The target is a DUF4440 domain-containing protein from Gammaproteobacteria; "DUF" marks a domain of unknown function. The chain modelled here may be one domain of it.

Target sequence: MHSYNTRQNPDVVTRLLHPSFREVGRSGNRFDYEETLASLKGEANSAGLIHSQDYECIELEPYTQLLLYKSAWVDESCVISTFTQCSSIWVFTGQSWQMQYHQGTPCASFEFVSAVVG

The binder is a 92-residue minibinder.

Starting binder sequence: MSEEERESLFERIRRNRRILLRRVSRRMAARIEEREGASEGGEDYVDSMYAIFELIYLLDYLHMMRSRDDAGDADDAEAAEAARRRARRARQ

This is the structural model for those sequences.
Amino acid sequence: MHSYNTRQNPDVVTRLLHPSFREVGRSGNRFDYEETLASLKGEANSAGLIHSQDYECIELEPYTQLLLYKSAWVDESCVISTFTQCSSIWVFTGQSWQMQYHQGTPCASFEFVSAVVG
Amino acid sequence: MSEEERESLFERIRRNRRILLRRVSRRMAARIEEREGASEGGEDYVDSMYAIFELIYLLDYLHMMRSRDDAGDADDAEAAEAARRRARRARQ
């Protein structure tokens, strides 16, 4: 299994973020490509994990995918918080997929379900 | 919860996320392969799947940390949990 830490490999991030990238955070604040890249370089580690579930891929066009899912933060004490409805738009540029949009919206809590291997 | 049970939960969360994101990434790649045929440069395809998996995690992490610094979202999570507890009590 290969594990990559993209926080400290900006070539990977710049390869996967579309130059016109935009995001809206859970606070409602907007960030562009350069602001997001700068934030990822300065991100401090936290001792917790993100759980995600209910992934749905919606083909908007042959080379454009809308990805929907839910996420939540699980801290070291297994306290669950920061429930989020997430969306992102991915475009295929002929060589790779790039994320052009990401949004996280605060939401009500939900029960965790595990992926079925299949 | 014991330390052993906590570590087992974290392992399940990590495994679950890997399975879901790999499945999503394979779906995205398969749509291109299905329309254009199999790629001769399969190594780039595999690296893209791992990178997609990591970028989604990093952006979700960034959004969560930004929200926690703003303070308002922690109150919302508490309110949601309190509402769940009231609903459970009403069932009894």

The site mixes helix, strand and loop. Its greasy part includes the target's L16, L49, Y55, Y69, W73, W90, F92, W97 and M99, and acidic residues E23, E59 and E76 lie among them. Binder residues 6 to 36 discussed here lie on its first helix and those from 45 onward on its second; M1 and E40 are in loops. Structures and binding outcomes alike are computed predictions, not measurements. Each candidate modifies the incumbent, the best design so far.

In the computational model, does H63E with A79Q and A80R tighten or loosen the complex with the target? H63 hydrogen-bonds to the target's E23 and packs against its G25, H102 and Q103. A79 and A80 have no steady contact.

Result: It tightens the complex, by prediction, and all three replacements carry forward. E63 packs on the target's G25 and R26, and its side chain hydrogen-bonds to R26's backbone. Its negative charge probably suits R26, though E23 nearby is a like charge; 79 and 80 still touch nothing.

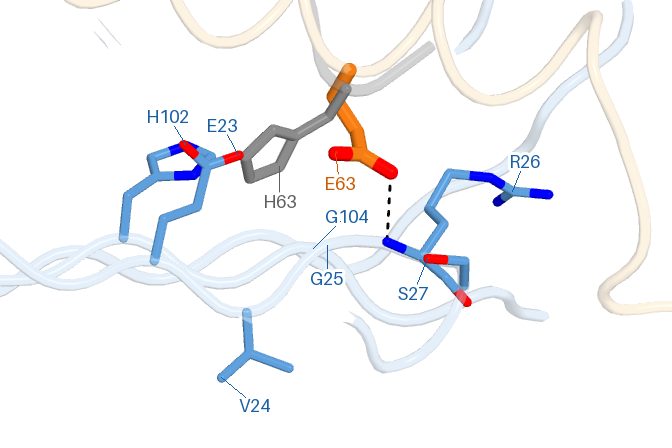
H63E, with the old side chain gray, the new one orange and the target's residues, including E23, G25, R26 and H102, blue. Throughout, dashed lines are the polar contacts of just the one model drawn; a bond that most other predictions lack is treated as absent in the text.

Does the N16M, D60W, M64L, R66M candidate represent an improvement in predicted binding to the target? N16 packs on the target's V116. D60 hydrogen-bonds to Y69 and H102, M64 packs on I50, S71, A72, W73 and T82, and R66 forms a salt bridge with E23 while also reaching F31 and S39.

Result: No, a large predicted regression; the incumbent stays. The model settles on no trustworthy pose, so new contacts cannot be read. Losing the charges of D60 and R66 is a plausible cause, but the four replacements are not separated.

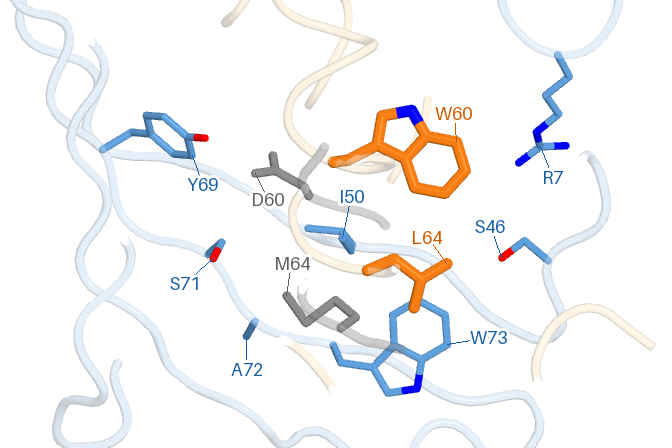
M64L and D60W, near the target's I50, Y69, S71, A72 and W73.

I would appreciate it if you could let me know whether F10T, R15Y, L21V and V24L together tend to improve or spoil predicted binding to the target. F10 packs on the target's L49 and V74, L21 on Y55, and V24 on Y55 and L67; R15 touches nothing steadily.

Result: They tend to spoil it, the model predicts, and the incumbent stays. T10 keeps only L49, V21 loses Y55, L24 meets C57 and L67, and Y15 stays free. The smaller side chains at 10 and 21 probably bury less greasy surface.

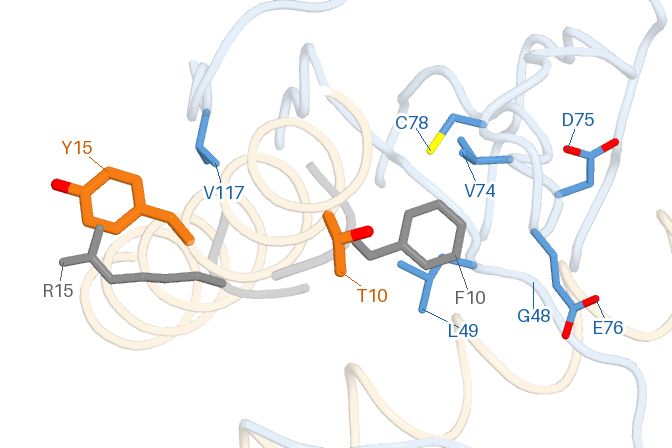
F10T and R15Y, near the target's L49, V74, D75, E76 and C78.

Is the I13H, L21M, L55P candidate predicted to bind the target less well than the incumbent? I13 packs on the target's L49, H51 and V74, L21 on Y55, and L55 on L16, L17, W90 and M99.

Result: Yes, far less well by prediction, so the incumbent stays. No reliable pose emerges. Proline disfavors the middle of a helix, so L55P may be the main harm, though nothing isolates it.

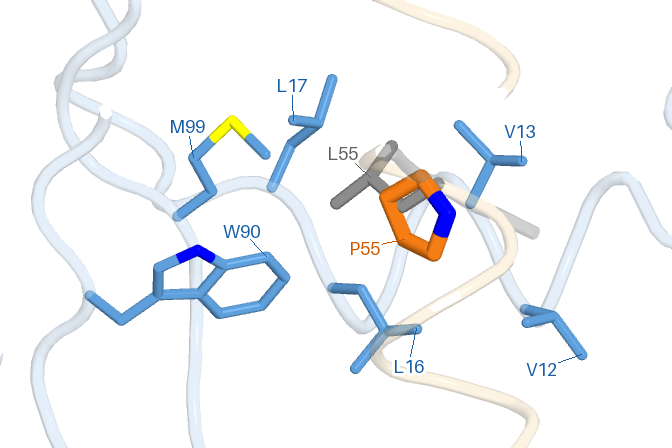
L55P, near the target's V13, L16, L17, W90 and M99.

In the computational model, does L20S with L21P and S48F tighten or loosen the complex? L20 packs on the target's Y55 and V116, and L21 on Y55; S48 has no steady contact.

Result: It loosens the predicted complex, and the incumbent stays. S20 keeps Y55, P21 touches nothing, and F48 gains W97. That new aromatic contact apparently does not repay the greasy packing lost from helix 1.

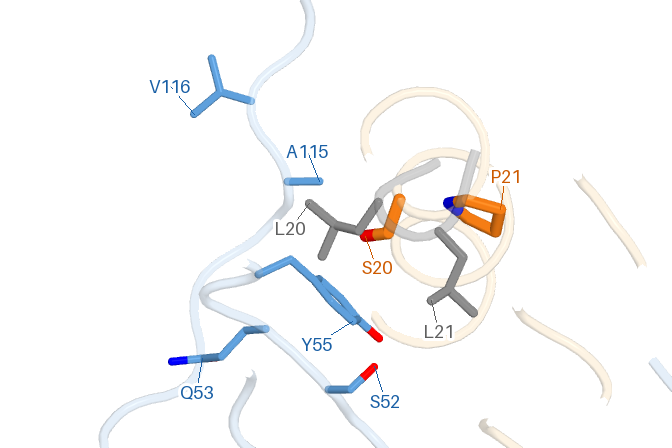
L20S and L21P, near the target's Q53, Y55, A115 and V116.

Does the R35F, L59M, D60S, L62H candidate represent a predicted improvement? R35 packs on the target's P62, L59 on F21, M99 and H102, and L62 on S39 and L40. D60 hydrogen-bonds to Y69 and H102.

Result: No, a predicted regression; the incumbent stays. F35 packs on the target's Y63 and F92, M59 keeps its neighbors and adds T36 and L40, and H62 hydrogen-bonds to E23 and S39. S60 still bonds to Y69 but not H102, and that lost polar link, along with D60's charge, may matter.

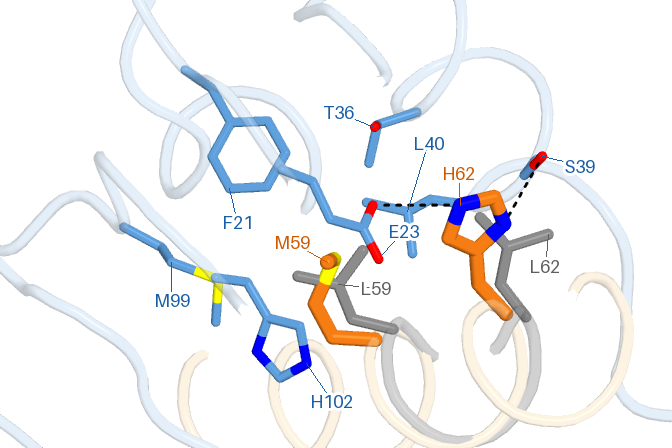
L59M and L62H, near the target's F21, E23, S39, L40, M99 and H102.

Do L9Y, I13V, E63S and R68L, taken together, tend to improve or spoil predicted binding? L9 packs on the target's C78, and I13 on L49, H51 and V74. E63 bonds to the backbone of R26, and R68 hydrogen-bonds to S46.

Result: They tend to spoil it badly, by prediction, and the incumbent stays. Y9 adds V74, while V13 loses it. S63 has only slight contact with the target's E23 and R26, and L68 with T82. The loss of polar links at 63 and 68 probably contributes.

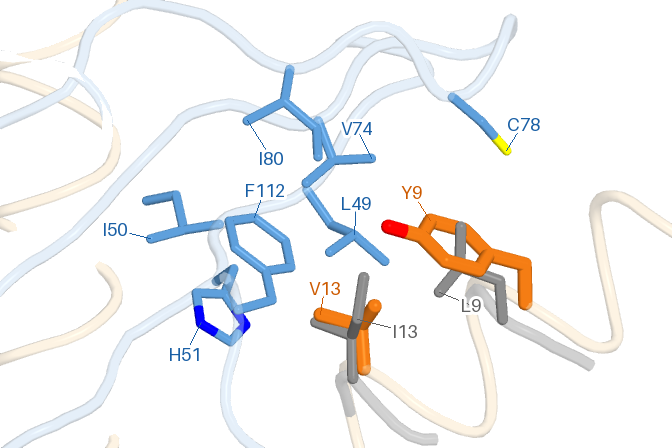
I13V and L9Y, near the target's L49, H51, V74 and C78.

Is the L58R, L62R, M64A, A90V candidate predicted to bind less well than the incumbent? L58 packs on the target's Y4, L62 on S39 and L40, and M64 on I50, S71, A72, W73 and T82; A90 touches nothing steadily.

Result: No, it is predicted to bind better, and all four replacements carry forward. R58 packs on the target's V13 and L40 and bonds to L40's backbone. R62 forms a salt bridge with E23 and bonds to S39, A64 keeps W73 and T82, and V90 stays free. Positive charge beside E23 is a likely help, though no replacement is isolated.

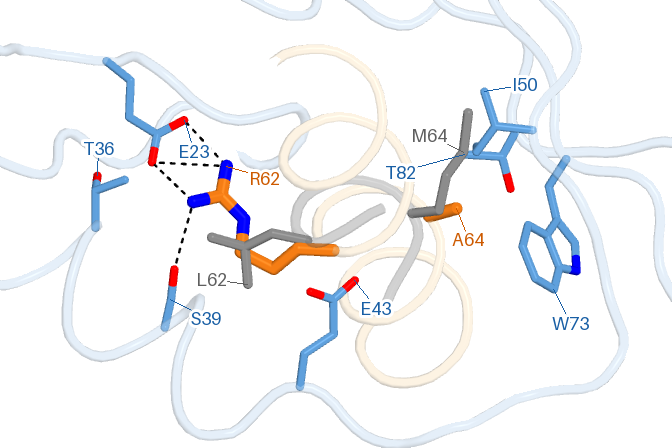
M64A and L62R, near the target's E23, S39, I50, W73 and T82.

In the computational model, does L20H with I32T, I56V and L59I tighten or loosen the complex? L20 packs on the target's Y55 and A115, I32 on Y63, F92 and W97, I56 on Y69 and W90, and L59 on L40, M99 and H102.

Result: It loosens the predicted complex, and the incumbent stays. H20 and T32 keep their neighbors, but the pose shifts: V56 now meets the target's F21 and H102, and I59 meets F31 and S39. The reshaped side chains at 56 and 59 may fit their old places poorly.

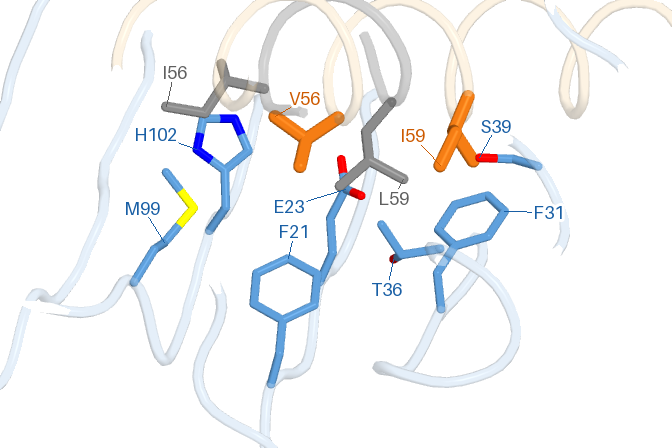
L59I and I56V, with the old binder laid onto the new pose, near the target's F21, F31, S39, M99 and H102.

Does the E54M, L55F, R58P candidate represent a predicted improvement? E54 lightly touches the target's T6, R7 and V13. L55 packs on V13, L16, L17 and M99, and R58 on V13 and L40, with a bond to L40's backbone.

Result: No, a predicted regression; the incumbent stays. M54 packs on the target's Y4, and F55 keeps its neighbors and adds L40. P58 makes only slight contact with T6, L40 and E43, and the pose shifts. Proline cannot replace arginine's side-chain bond and suits a helix poorly, a plausible cause.

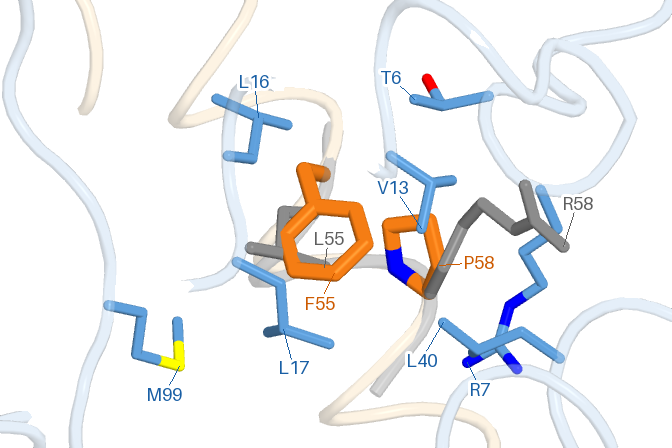
L55F and R58P, near the target's V13, L16, L17, L40 and M99.

Do M1V, F10M, R14V and R62Y tend to improve or spoil predicted binding? M1 packs on the target's C78, and F10 and R14 on L49. R62 holds a salt bridge with E23 and a hydrogen bond to S39.

Result: They tend to spoil it, by prediction, and the incumbent stays. V1 and M10 keep their contacts, V14 loses L49, and Y62 bonds to S39's backbone. Tyrosine cannot replace the positive charge beside the target's E23, which probably costs something.

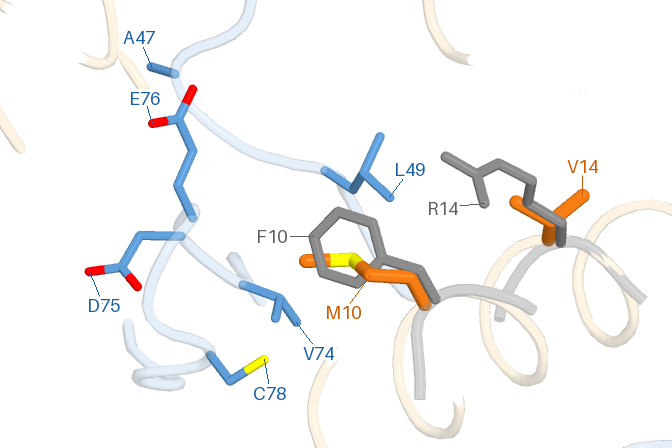
F10M and R14V, near the target's L49, V74, E76 and C78.

Is the E40A, S48Q, I52G, A83L candidate predicted to bind less well than the incumbent? I52 packs on the target's L16, W90 and W97; E40, S48 and A83 have no steady contact.

Result: No, better by prediction, and all four replacements carry forward. Q48 lightly meets the target's L16, F92, Q95, S96 and W97, while G52 keeps only slight contact with L16 and W90. A40 and L83 touch nothing. Glutamine may suit the polar Q95 and S96, but the contacts do not fully explain the gain.

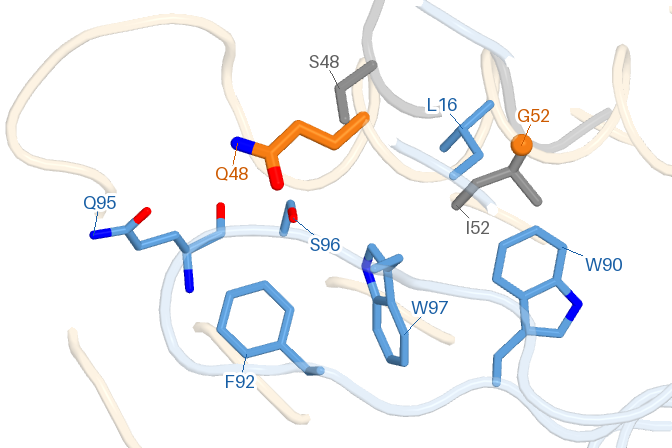
I52G and S48Q, near the target's L16, W90, F92, Q95, S96 and W97.

In the computational model, does R6E with I19A, I32A and M65L tighten or loosen the complex? R6 packs on the target's E76 and C78, I32 on Y63, F92 and W97, and M65 on W73; I19 has no steady contact.

Result: It loosens the predicted complex greatly, and the incumbent stays. E6, A19 and A32 have no steady contact, and L65 only grazes the target's A44, S46 and W73. Alanine at 32 is probably too small to fill the space beside those aromatics.

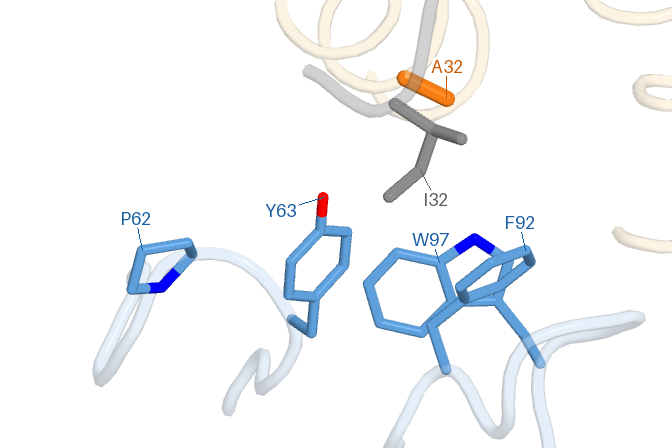
I32A, near the target's P62, Y63, F92 and W97.

Does the Y50L, G52I, Y61E candidate represent a predicted improvement? Y50 touches nothing steadily, and G52 lightly meets the target's L16 and W90. Y61 packs on I50 and W73 and bonds to S46's backbone.

Result: No; predicted binding is neither better nor worse, and the incumbent stays. L50 reaches the target's Y4, I52 packs on W90 and W97, and E61 keeps I50 and W73 without the bond to S46. Gained greasy contact may offset that lost bond.

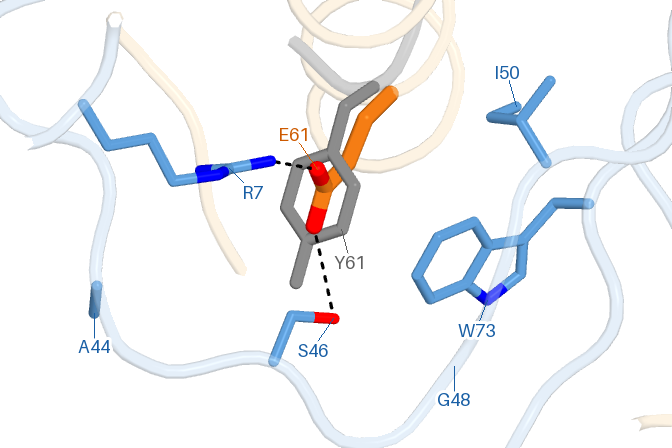
Y61E, near the target's A44, S46, I50 and W73.

Do F10Y, Y45W and E54F tend to improve or spoil predicted binding? F10 packs on the target's G48, L49 and V74, Y45 on F92, and E54 on T6.

Result: They tend to spoil it, by prediction, and the incumbent stays. Y10 keeps L49 and bonds to the backbone of V74 and D75, W45 adds S96 and W97, and F54 barely meets T6. The pose shifts, and the binder's R35 loses its salt bridge with the target's E59, a possible cost.

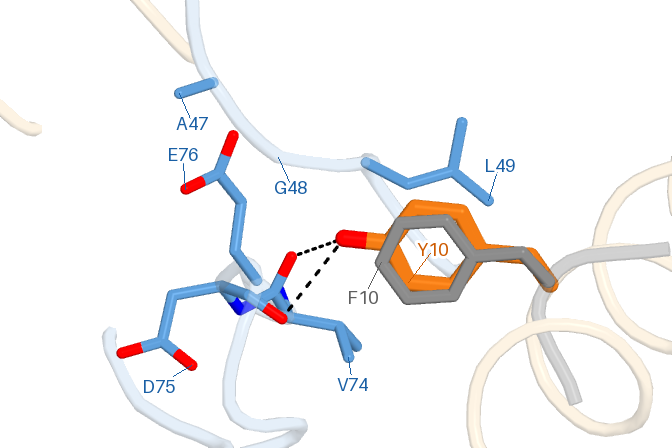
F10Y, near the target's G48, L49, V74, D75 and E76.

Is the F10L, Y57M, L59V, Y61S candidate predicted to bind less well than the incumbent? F10 packs on the target's G48, L49 and V74, and L59 on L40, M99 and H102. Y57 packs on I50 and bonds to its backbone; Y61 packs on I50 and W73 and bonds to S46's backbone.

Result: Yes, far less well by prediction, so the incumbent stays. L10 meets the target's L49 and C78, M57 keeps I50 without the bond, V59 only brushes E23, T36 and L40, and S61 holds S46 and W73. Several large side chains shrink at once, which probably leaves less buried surface.

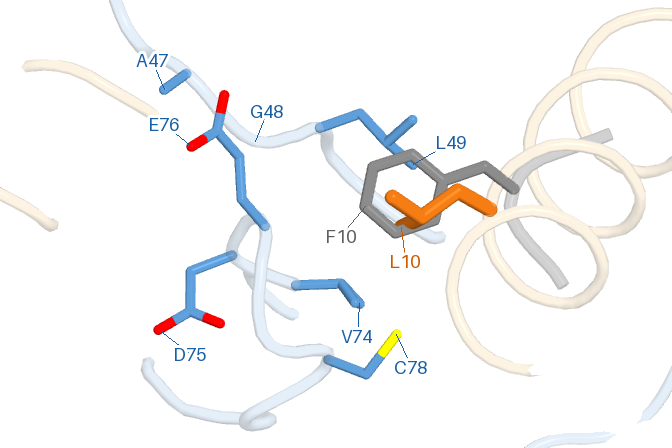
F10L, near the target's G48, L49, V74 and C78.

In the computational model, does E11A with N16S and I56Q tighten or loosen the complex? E11 has no steady contact, and N16 barely meets the target's A115. I56 packs on Y69, W90 and M99.

Result: It tightens the predicted complex, and all three replacements carry forward. S16 packs on the target's S114 and A115 and bonds to A115's backbone. Q56 hydrogen-bonds to Y69 and S88 while still packing on Y69 and M99; A11 stays free. The new polar links are a likely reason, though their shares are unknown.

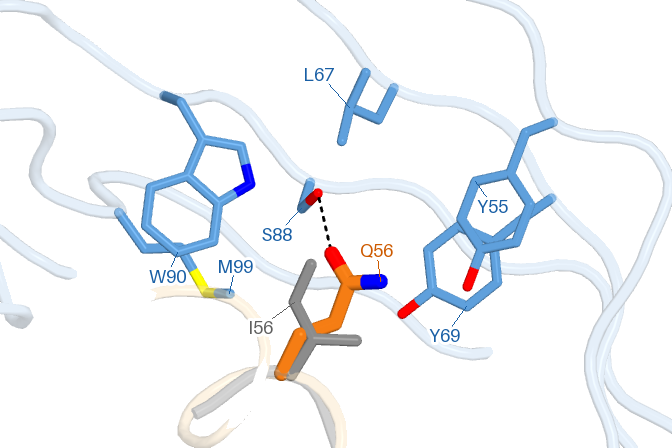
I56Q, near the target's L67, Y69, S88, W90 and M99.

Does the R6M, L20Y, R35A candidate represent a predicted improvement? R6 packs on the target's E76 and C78 and bonds to E76's backbone, and L20 packs on Y55 and A115. R35 forms a salt bridge with E59 and packs on P62 and Y63.

Result: No, a predicted regression; the incumbent stays. M6 packs on the target's S77 and C78, Y20 adds Q53, and A35 only grazes P62 and Y63. Losing the positive charge opposite E59 is a plausible cost.

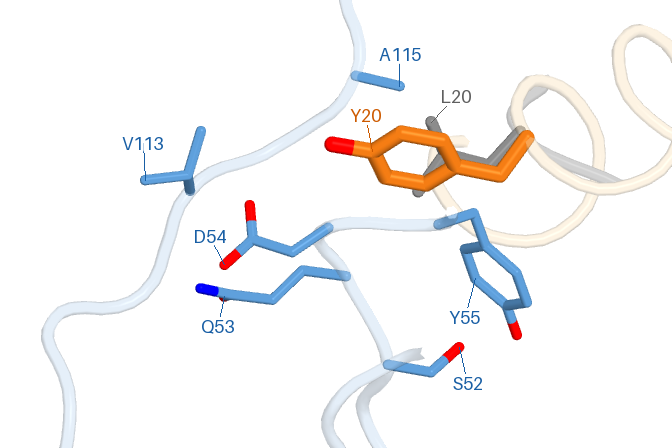
L20Y, near the target's Q53, Y55, V113 and A115.

Which design is best overall? It is the incumbent carrying E11A, N16S and I56Q on top of the earlier accepted replacements, and it is predicted to bind far better than the start.

Final binder sequence: MSEEERESLFARIRRSRRILLRRVSRRMAARIEEREGASAGGEDYVDQMYAGFELQYRLDYREAMRSRDDAGDADDAEQREALRRRARRVRQ

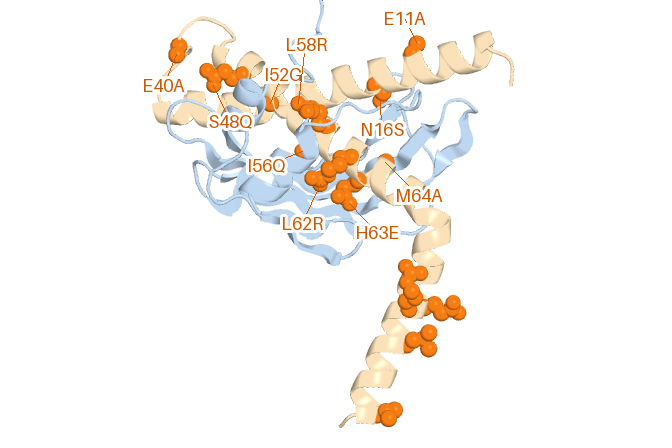
The whole final complex, with the target pale blue, the binder pale orange and the side chains that differ from the start as orange spheres.

What does this target want from a binder? The predictions favor two helices that present greasy side chains with polar ones placed among them. On helix 1, F10, I13, L20, L21 and I32 carry much of the packing; every candidate that changes one of them does worse, though always alongside other replacements. On helix 2, the same holds for L55 and L59.

Charge appears to matter at the edges. Arginine at 62 suits the target's E23, and R35 can pair with E59. D60 bonds to Y69 and H102, and both candidates that replace it lose. E63 is favored despite E23, perhaps because of R26. At 16 and 56, small or medium polar side chains that can hydrogen-bond look useful.

Bulk is not needed everywhere: M64A and I52G both appear in improved candidates, and restoring isoleucine at 52 in a mixed candidate brings no gain. The predictions advise against proline within either helix, since all three candidates containing one lose, and against trimming the greasy core. Because replacements are always tested in groups, these are leanings rather than proven rules for single positions.